# A nanobody against a helix and strand of HypA

A tyrosine on a helix of the hydrogenase maturation factor HypA marked this site, beside a strand that paired with the starting nanobody's backbone. Every structure and binding outcome here came from prediction, with no measurement behind it.

Target: MHELSIAQNIVEIIHQYVPAAERDRVRSVFTTVGEHSGIVADSLTFSYQAITAATDLQRSMLVIEPQPFIIRCSACGTESRTEMGSIQCPACRAVETTVLSGTELRVREIELEDEPQEQS

Starting nanobody: QVQLQESGGGLVQPGGSLRLSCAASGDISYAESTGWYRQSPGKQRELVATILSGGITIHVYSVKGRFTISRENAKNAWYLQMNSLKPEDTGVYYCHALSIGDPPSWGQGTQVTVSS

Computed backbone of the complex, before any changes:
């Protein structure tokens, strides 16, 4: 289960950076997922919900931020968003291209609920 | 342990903007987190936002879309851009830094007052 292992790694990142006493305040986890990362976003979201159920993260939500697949052509210099992970330049049809984005997976931001106002 | 100095606080009308700066006395490139806390009168100090060494940010919901944290290691500094300020943002803002194995470093605080 590729997405299950990824969800476990995201939970480990949360545990590394959010103290245990604050984990029930985690609201949203914004995660950048490249269009050509090999990750099915709905499967990742489902896996995250499954492993966080009945834990201190059960109220948290994984928020997927798609990153477009973009290449730069060495022959003509054009930067293009392509479909299906194509590395062929749509302007000049060369295949000497460099991938600039769209293969990444990373946690970008963690959002916490505010602390209750009556605490002092 | 580095010494931290805040600047940029002040009095501003609701809807206004302020930019807080924190200057560190030493190299912050190894700090695990650099961030901002605030304390209103009679309340405990609370996290506002922090930026981690790997670039992950943490912020509280009440500042979503209004506050932006950034960090310039080359200048030993980090910043809080505060837009669309509300009276409930009033408080003393403290910069904060944490490195593995060290006690946390805190600034002395800068007052932010949002009032008409």
């Amino acid at each position: 289960m590729h997405e299950l292992s990824i969800a476990q790694n995201i939970v480990e990142i949360i545990h590394q950076y959010v103290p245990a006493a604050e984990r029930d305040r985690v609201r949203s986890v914004f995660t950048t997922v490249g269009e050509h990362s090999g990750i099915v976003a709905d499967s990742l979201t489902f896996s995250y919900q499954a492993i966080t159920a009945a834990t201190d993260l059960q109220r948290s939500m994984l928020v997927i931020e798609p990153q477009p697949f973009i290449i730069r052509c060495s022959a003509c210099g054009t930067e293009s968003r392509t479909e299906m992970g194509s590395i062929q330049c749509p302007a000049c049809r060369a295949v000497e291209t460099t991938v600039l984005s769209g293969t990444e997976l990373r946690v970008r931001e963690i959002e916490l609920e505010d602390e209750p106002q009556e605490q002092s | 342990q580095v010494q931290l100095q805040e600047s940029g606080g002040g009095l501003v009308q609701p809807g206004g903007s302020l930019r807080l700066s924190c200057a560190a006395s030493g190299d912050i490139s190894y700090a695990e987190s650099t961030g901002w806390y605030r304390q209103s009168p009679g309340k405990q100090r609370e996290l506002v936002a922090t930026i981690l060494s790997g670039g992950i940010t943490i912020h509280v919901y009440s500042v979503k879309g209004r506050f932006t944290i950034s960090r310039e290691n080359a200048k030993n500094a980090w910043y809080l851009q505060m837009n669309s300020l509300k009276p409930e943002d009033t408080g003393v803002y403290y910069c904060h830094a944490l490195s593995i194995g060290d006690p946390p470093s805190w600034g002395q605080g800068t007052q932010v007052t949002v009032s008409s």

Numbering is sequential along each chain, not an antibody scheme. Binder T57, H59 and Y61 made backbone hydrogen bonds along target R108, I110 and L112, while binder L52 and I56, in CDR2, met the tyrosine, target Y17. Each step made substitutions in the incumbent, the best binder so far.

## CDR2 along the strand and helix

Step 1 made I58F in CDR2, where isoleucine had rested against target L112. The variant ranked far worse and was dropped. It could not be placed reliably on HypA, perhaps because the ring was too bulky beside the paired backbones.

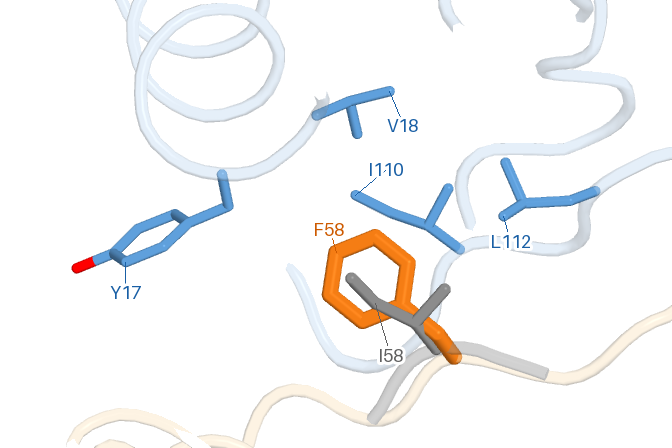
I58F near target Y17, V18, I110 and L112, with the old side chain gray, the new one orange and target residues blue. Throughout, dashed lines are the polar contacts of just the one model drawn; only those that persist from model to model count as bonds in the text.

Step 2 combined L52D and G55R in CDR2. The leucine had touched target Y17, and the glycine had only grazed target R108. Predicted affinity fell, so the starting design stayed. Binder D52 hydrogen-bonded to the tyrosine and binder I58 also reached it, but R55 added no firm contact. Burying a carboxylate, or bringing two arginines together, may have outweighed those gains.

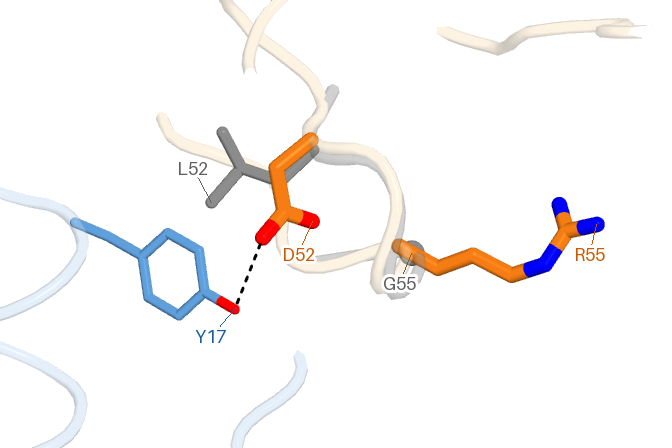
L52D and G55R with target Y17.

Step 3 changed the same leucine against target Y17, through L52F alone. This was predicted to improve binding and became the incumbent. The partner remained the tyrosine, which plausibly met a broader surface in an aromatic ring.

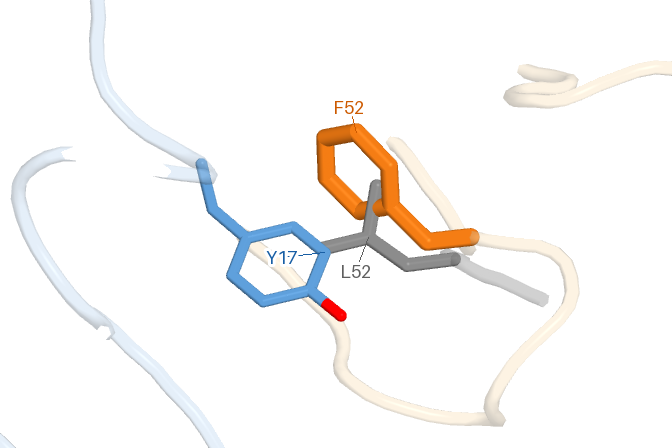
L52F beside target Y17.

Step 4 introduced G54D at a CDR2 glycine with no consistent target contact. It was predicted to be severely damaging and was not kept. The aspartate found no steady partner either, and the nanobody sat differently on HypA. Losing glycine's flexibility may have mattered, but the contacts offered no explanation.

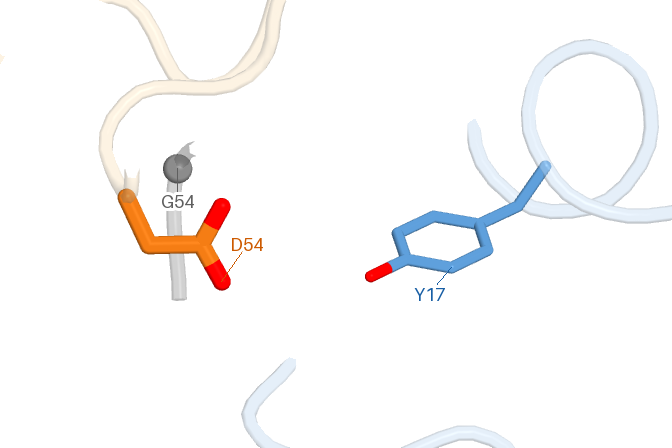
G54D with target Y17.

## The paired strands and the adjoining hydrophobic patch

Step 5 joined F52N with T57V. The phenylalanine had lain against target Y17, and the CDR2 threonine had bonded through its backbone to target R108 and I110. The pair was predicted to be tolerated, ranking about level, and the incumbent stayed. Asparagine still touched the tyrosine, while valine kept the backbone bonds and added contact with target E109. A loss at one position may have offset a gain at the other.

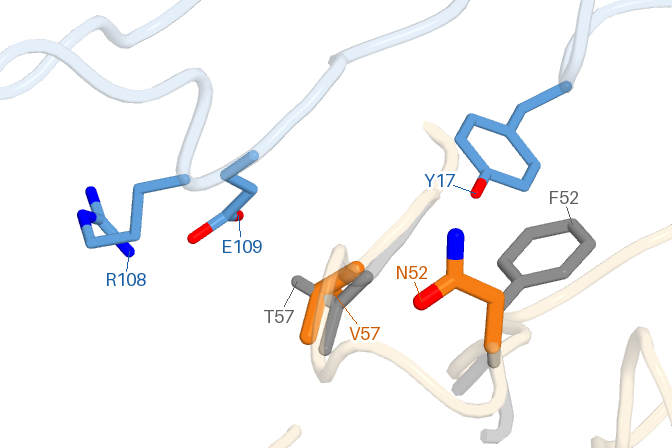
F52N and T57V with target Y17, R108 and E109.

Step 6 tried G55S, at the glycine skimming target R108, and I58V, at the isoleucine on target L112. The design ranked worse and was set aside. Both positions kept their partners, so the cause was unclear, although the shorter valine may have filled its space less well.

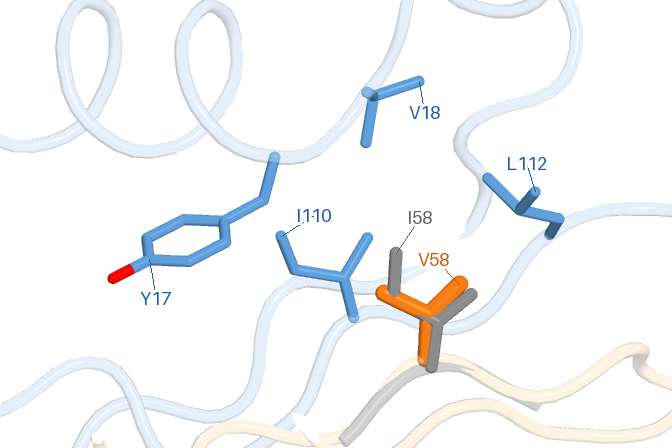
I58V among target Y17, V18, I110 and L112.

Step 7 made G55L and I56F, replacing the glycine near target R108 and an isoleucine lodged against target Y17 and V107. Predicted affinity fell sharply, and the incumbent stood. No dependable arrangement of the complex emerged, suggesting that the added bulk crowded the patch or distorted the loop.

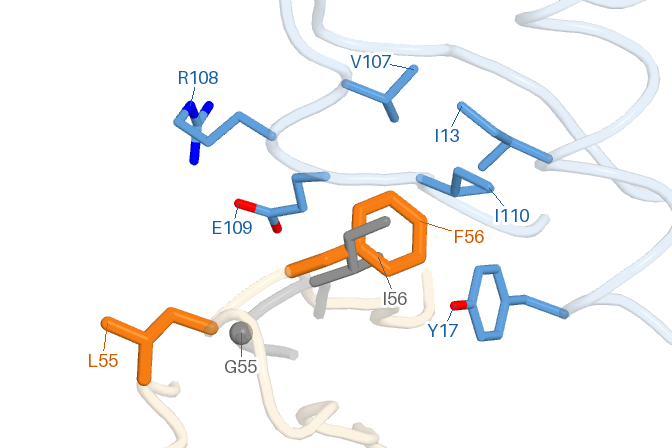
G55L and I56F facing target I13, Y17, V107 and I110.

Step 8 paired I56L, at that same isoleucine on target Y17 and V107, with T57I, at the threonine bonded to target R108 and I110. The pair was predicted to be advantageous and was carried forward. Binder L56 touched target Y17, V107 and I110, and binder I57 kept the backbone pairing while leaning on target E109. Leucine may have fitted the patch better, and isoleucine suits strands and can cover glutamate's nonpolar stem, but neither was tested alone.

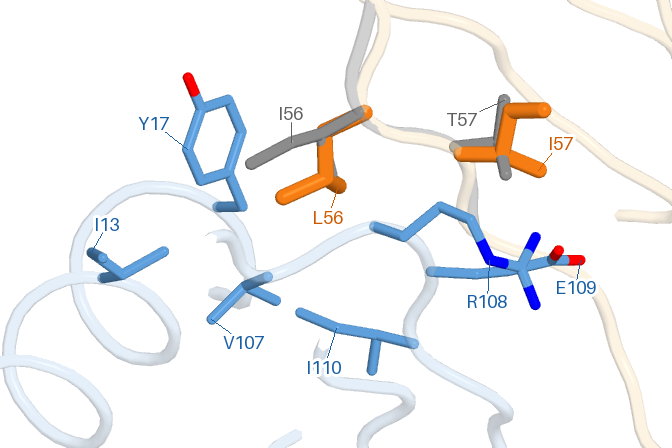
I56L and T57I with target Y17, V107, E109 and I110.

Step 9 applied L56F and I57F to the residues now resting on the target's Y17, V107 and I110 patch and on its E109, respectively. The variant ranked far worse and was discarded. Its placement was uncertain, possibly because one or both rings kept the backbones from pairing.

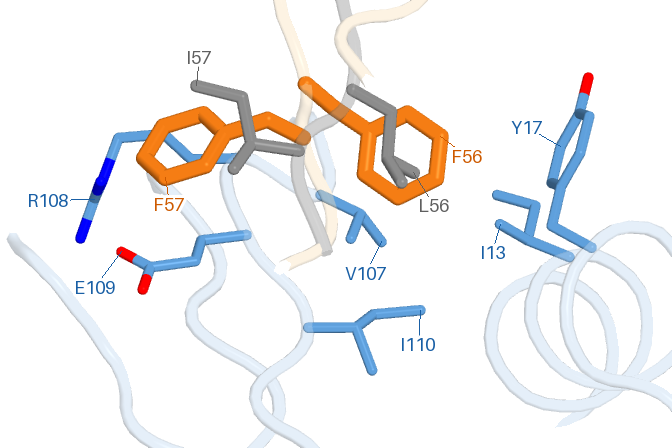
L56F and I57F near target Y17, V107, E109 and I110.

Step 10 combined G55R, at the glycine grazing target R108, with I57V, at the isoleucine covering target E109. This was predicted to impair binding greatly, and neither was kept. Local contacts persisted, but the nanobody shifted and its framework Q44 lost a backbone hydrogen bond to target Q117. Repulsion between the arginines or reduced loop flexibility could have contributed.

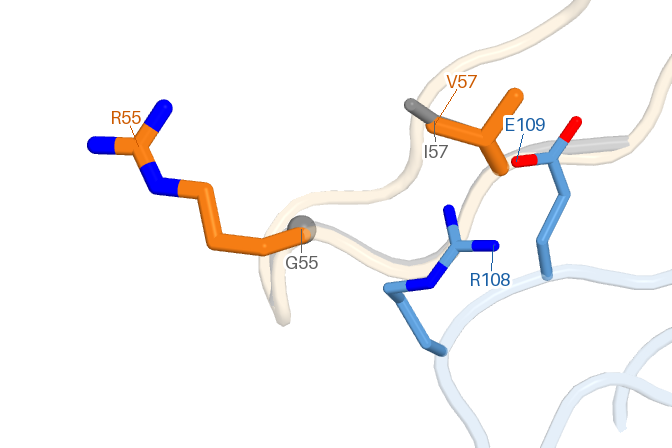
G55R and I57V beside target R108 and E109.

Step 11 made L56N alone, at the leucine contacting target Y17, V107 and I110. Predicted affinity dropped steeply, so leucine stayed. The variant had no trustworthy position on the target. Because asparagine is close to leucine in size but polar, the likely cause was lost hydrophobic packing.

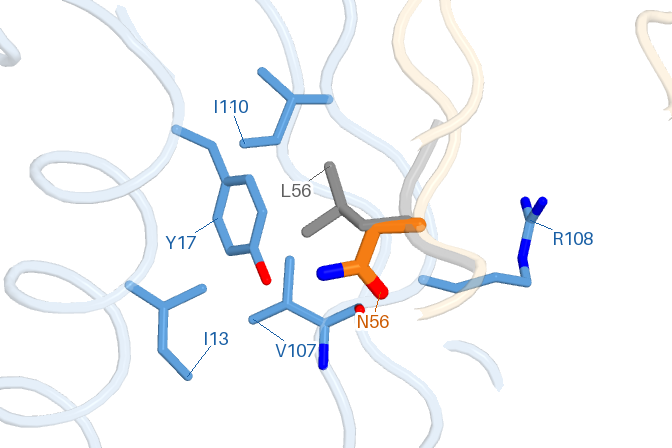
L56N, overlaid on the earlier design's pose, with target I13, Y17, V107 and I110.

Step 12 brought I57T and I58V together. The first isoleucine had touched target E109, and the second by now reached target Y17 as well as L112. The design ranked far worse, leaving the incumbent in place. Threonine held the backbone bonds but lost the glutamate contact, while valine met target I110 and L112 and left the tyrosine. Backbone pairing apparently needed support from side-chain packing.

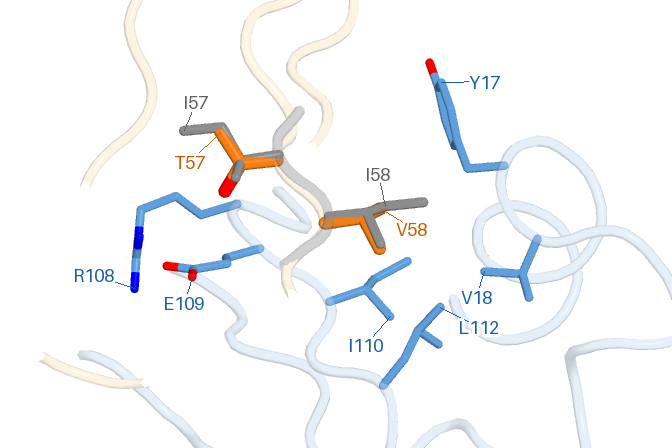
I57T and I58V with target Y17, E109, I110 and L112.

Step 13 made F52L and L56Y. Both old residues had met target Y17, and the leucine also target V107 and I110. The combination was predicted to be strongly damaging and was dropped. No reliable complex was obtained. Leucine at binder position 52 had allowed one earlier, so suspicion fell mainly on the large new tyrosine.

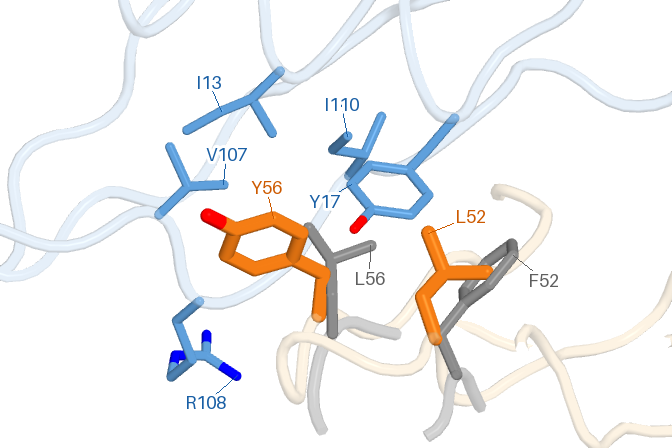
F52L and L56Y near target I13, Y17, V107 and I110.

Step 14 introduced G55K beside target R108 and L56F at the leucine on target Y17, V107 and I110. Predicted affinity fell heavily, and the incumbent remained. The binding geometry was unresolved, as in every variant with a ring at binder position 56. That pattern suggested limited room, though each ring had come with another substitution.

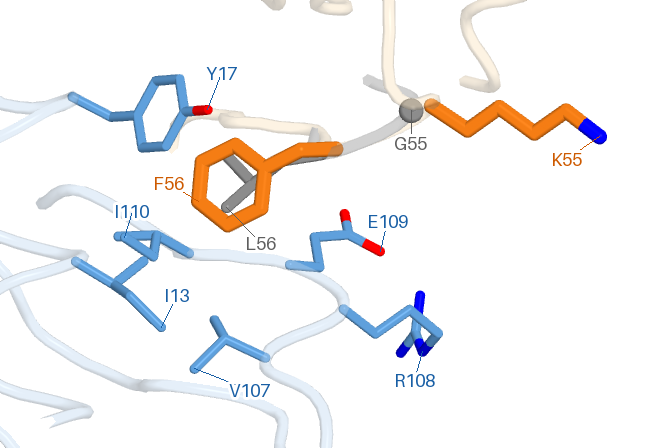
G55K and L56F with target Y17, V107, R108 and I110.

## CDR1 and the CDR2 turn

Step 15 coupled E32K in CDR1 with G54D in CDR2, where neither old residue had a steady target partner. Predicted affinity rose, and this design became the incumbent. Binder D54 lay against target Y17 and hydrogen-bonded to it, while binder K32 just brushed target Q16. A carboxylate is a good acceptor for a tyrosine hydroxyl, yet G54D had ranked far worse in step 4. The lysine, or the intervening I56L and T57I, may have let it settle into place.

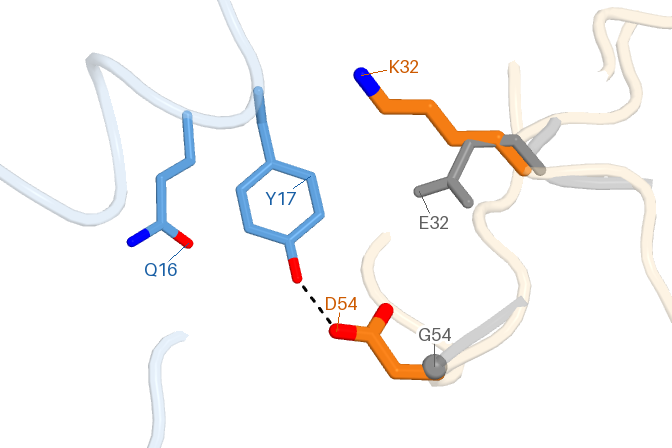
E32K and G54D with target Q16 and Y17.

Step 16 made K32Q and G55D, at residues that had lightly touched target Q16 and R108, respectively. The variant ranked far worse and was not adopted. Glutamine had no steady contact and aspartate only skimmed the arginine, although binder K64 gained a salt bridge to target E111. The contacts did not explain the fall; losing the glycine or becoming more negative near an acidic strand might have been responsible.

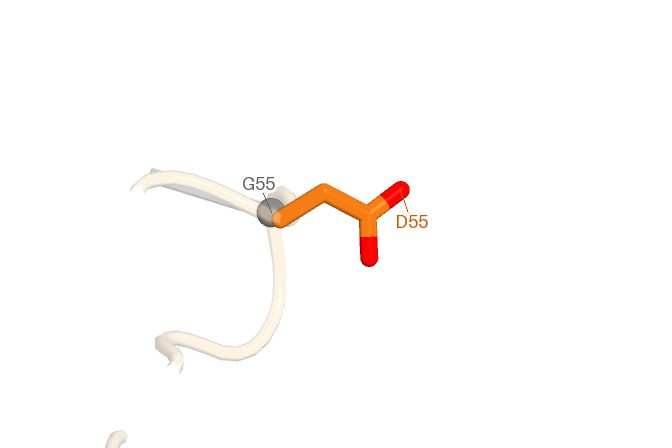
G55D, with no target residue close enough to be drawn.

## The whole interface

The best design came from step 15. It carried E32K, L52F, G54D, I56L and T57I, ranked far better than the start, and had a confidently predicted interface.

Final nanobody: QVQLQESGGGLVQPGGSLRLSCAASGDISYAKSTGWYRQSPGKQRELVATIFSDGLIIHVYSVKGRFTISRENAKNAWYLQMNSLKPEDTGVYYCHALSIGDPPSWGQGTQVTVSS

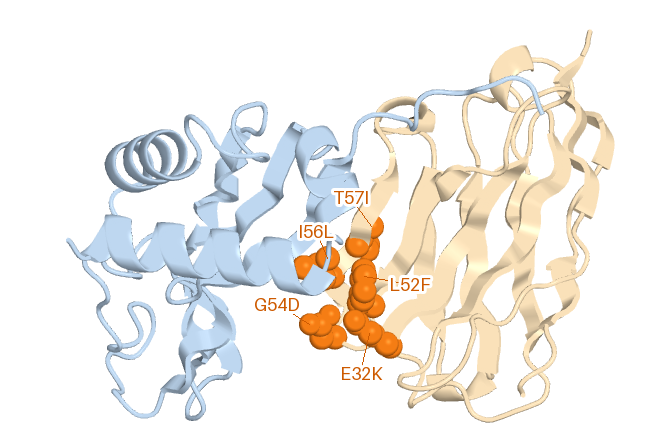
The final complex, with the target pale blue, the binder pale orange and side chains that differ from the start as orange spheres.

The predictions favored a binder whose positions 57, 59 and 61 paired with the backbone of target R108, I110 and L112. Binder H59 also hydrogen-bonded to target E109 and E111, binder Y61 touched target R27 and E111, and binder V60 and S62 met target D114. Those four residues were never varied, nor was binder E46, whose negative charge lay close to that aspartate.

Around target Y17, the preferred binder side chains were phenylalanine at 52, leucine at 56 and isoleucine at 58, with isoleucine at 57 covering target E109. Aspartate at 54 was favored only alongside binder K32, L56 and I57.

The predictions argued against aromatic rings at binder positions 56 to 58, a polar residue at 56 and, less certainly, shortening 58 to valine. Glycine remained the safest choice at 55, since every design that replaced it ranked worse, although always with a second substitution present.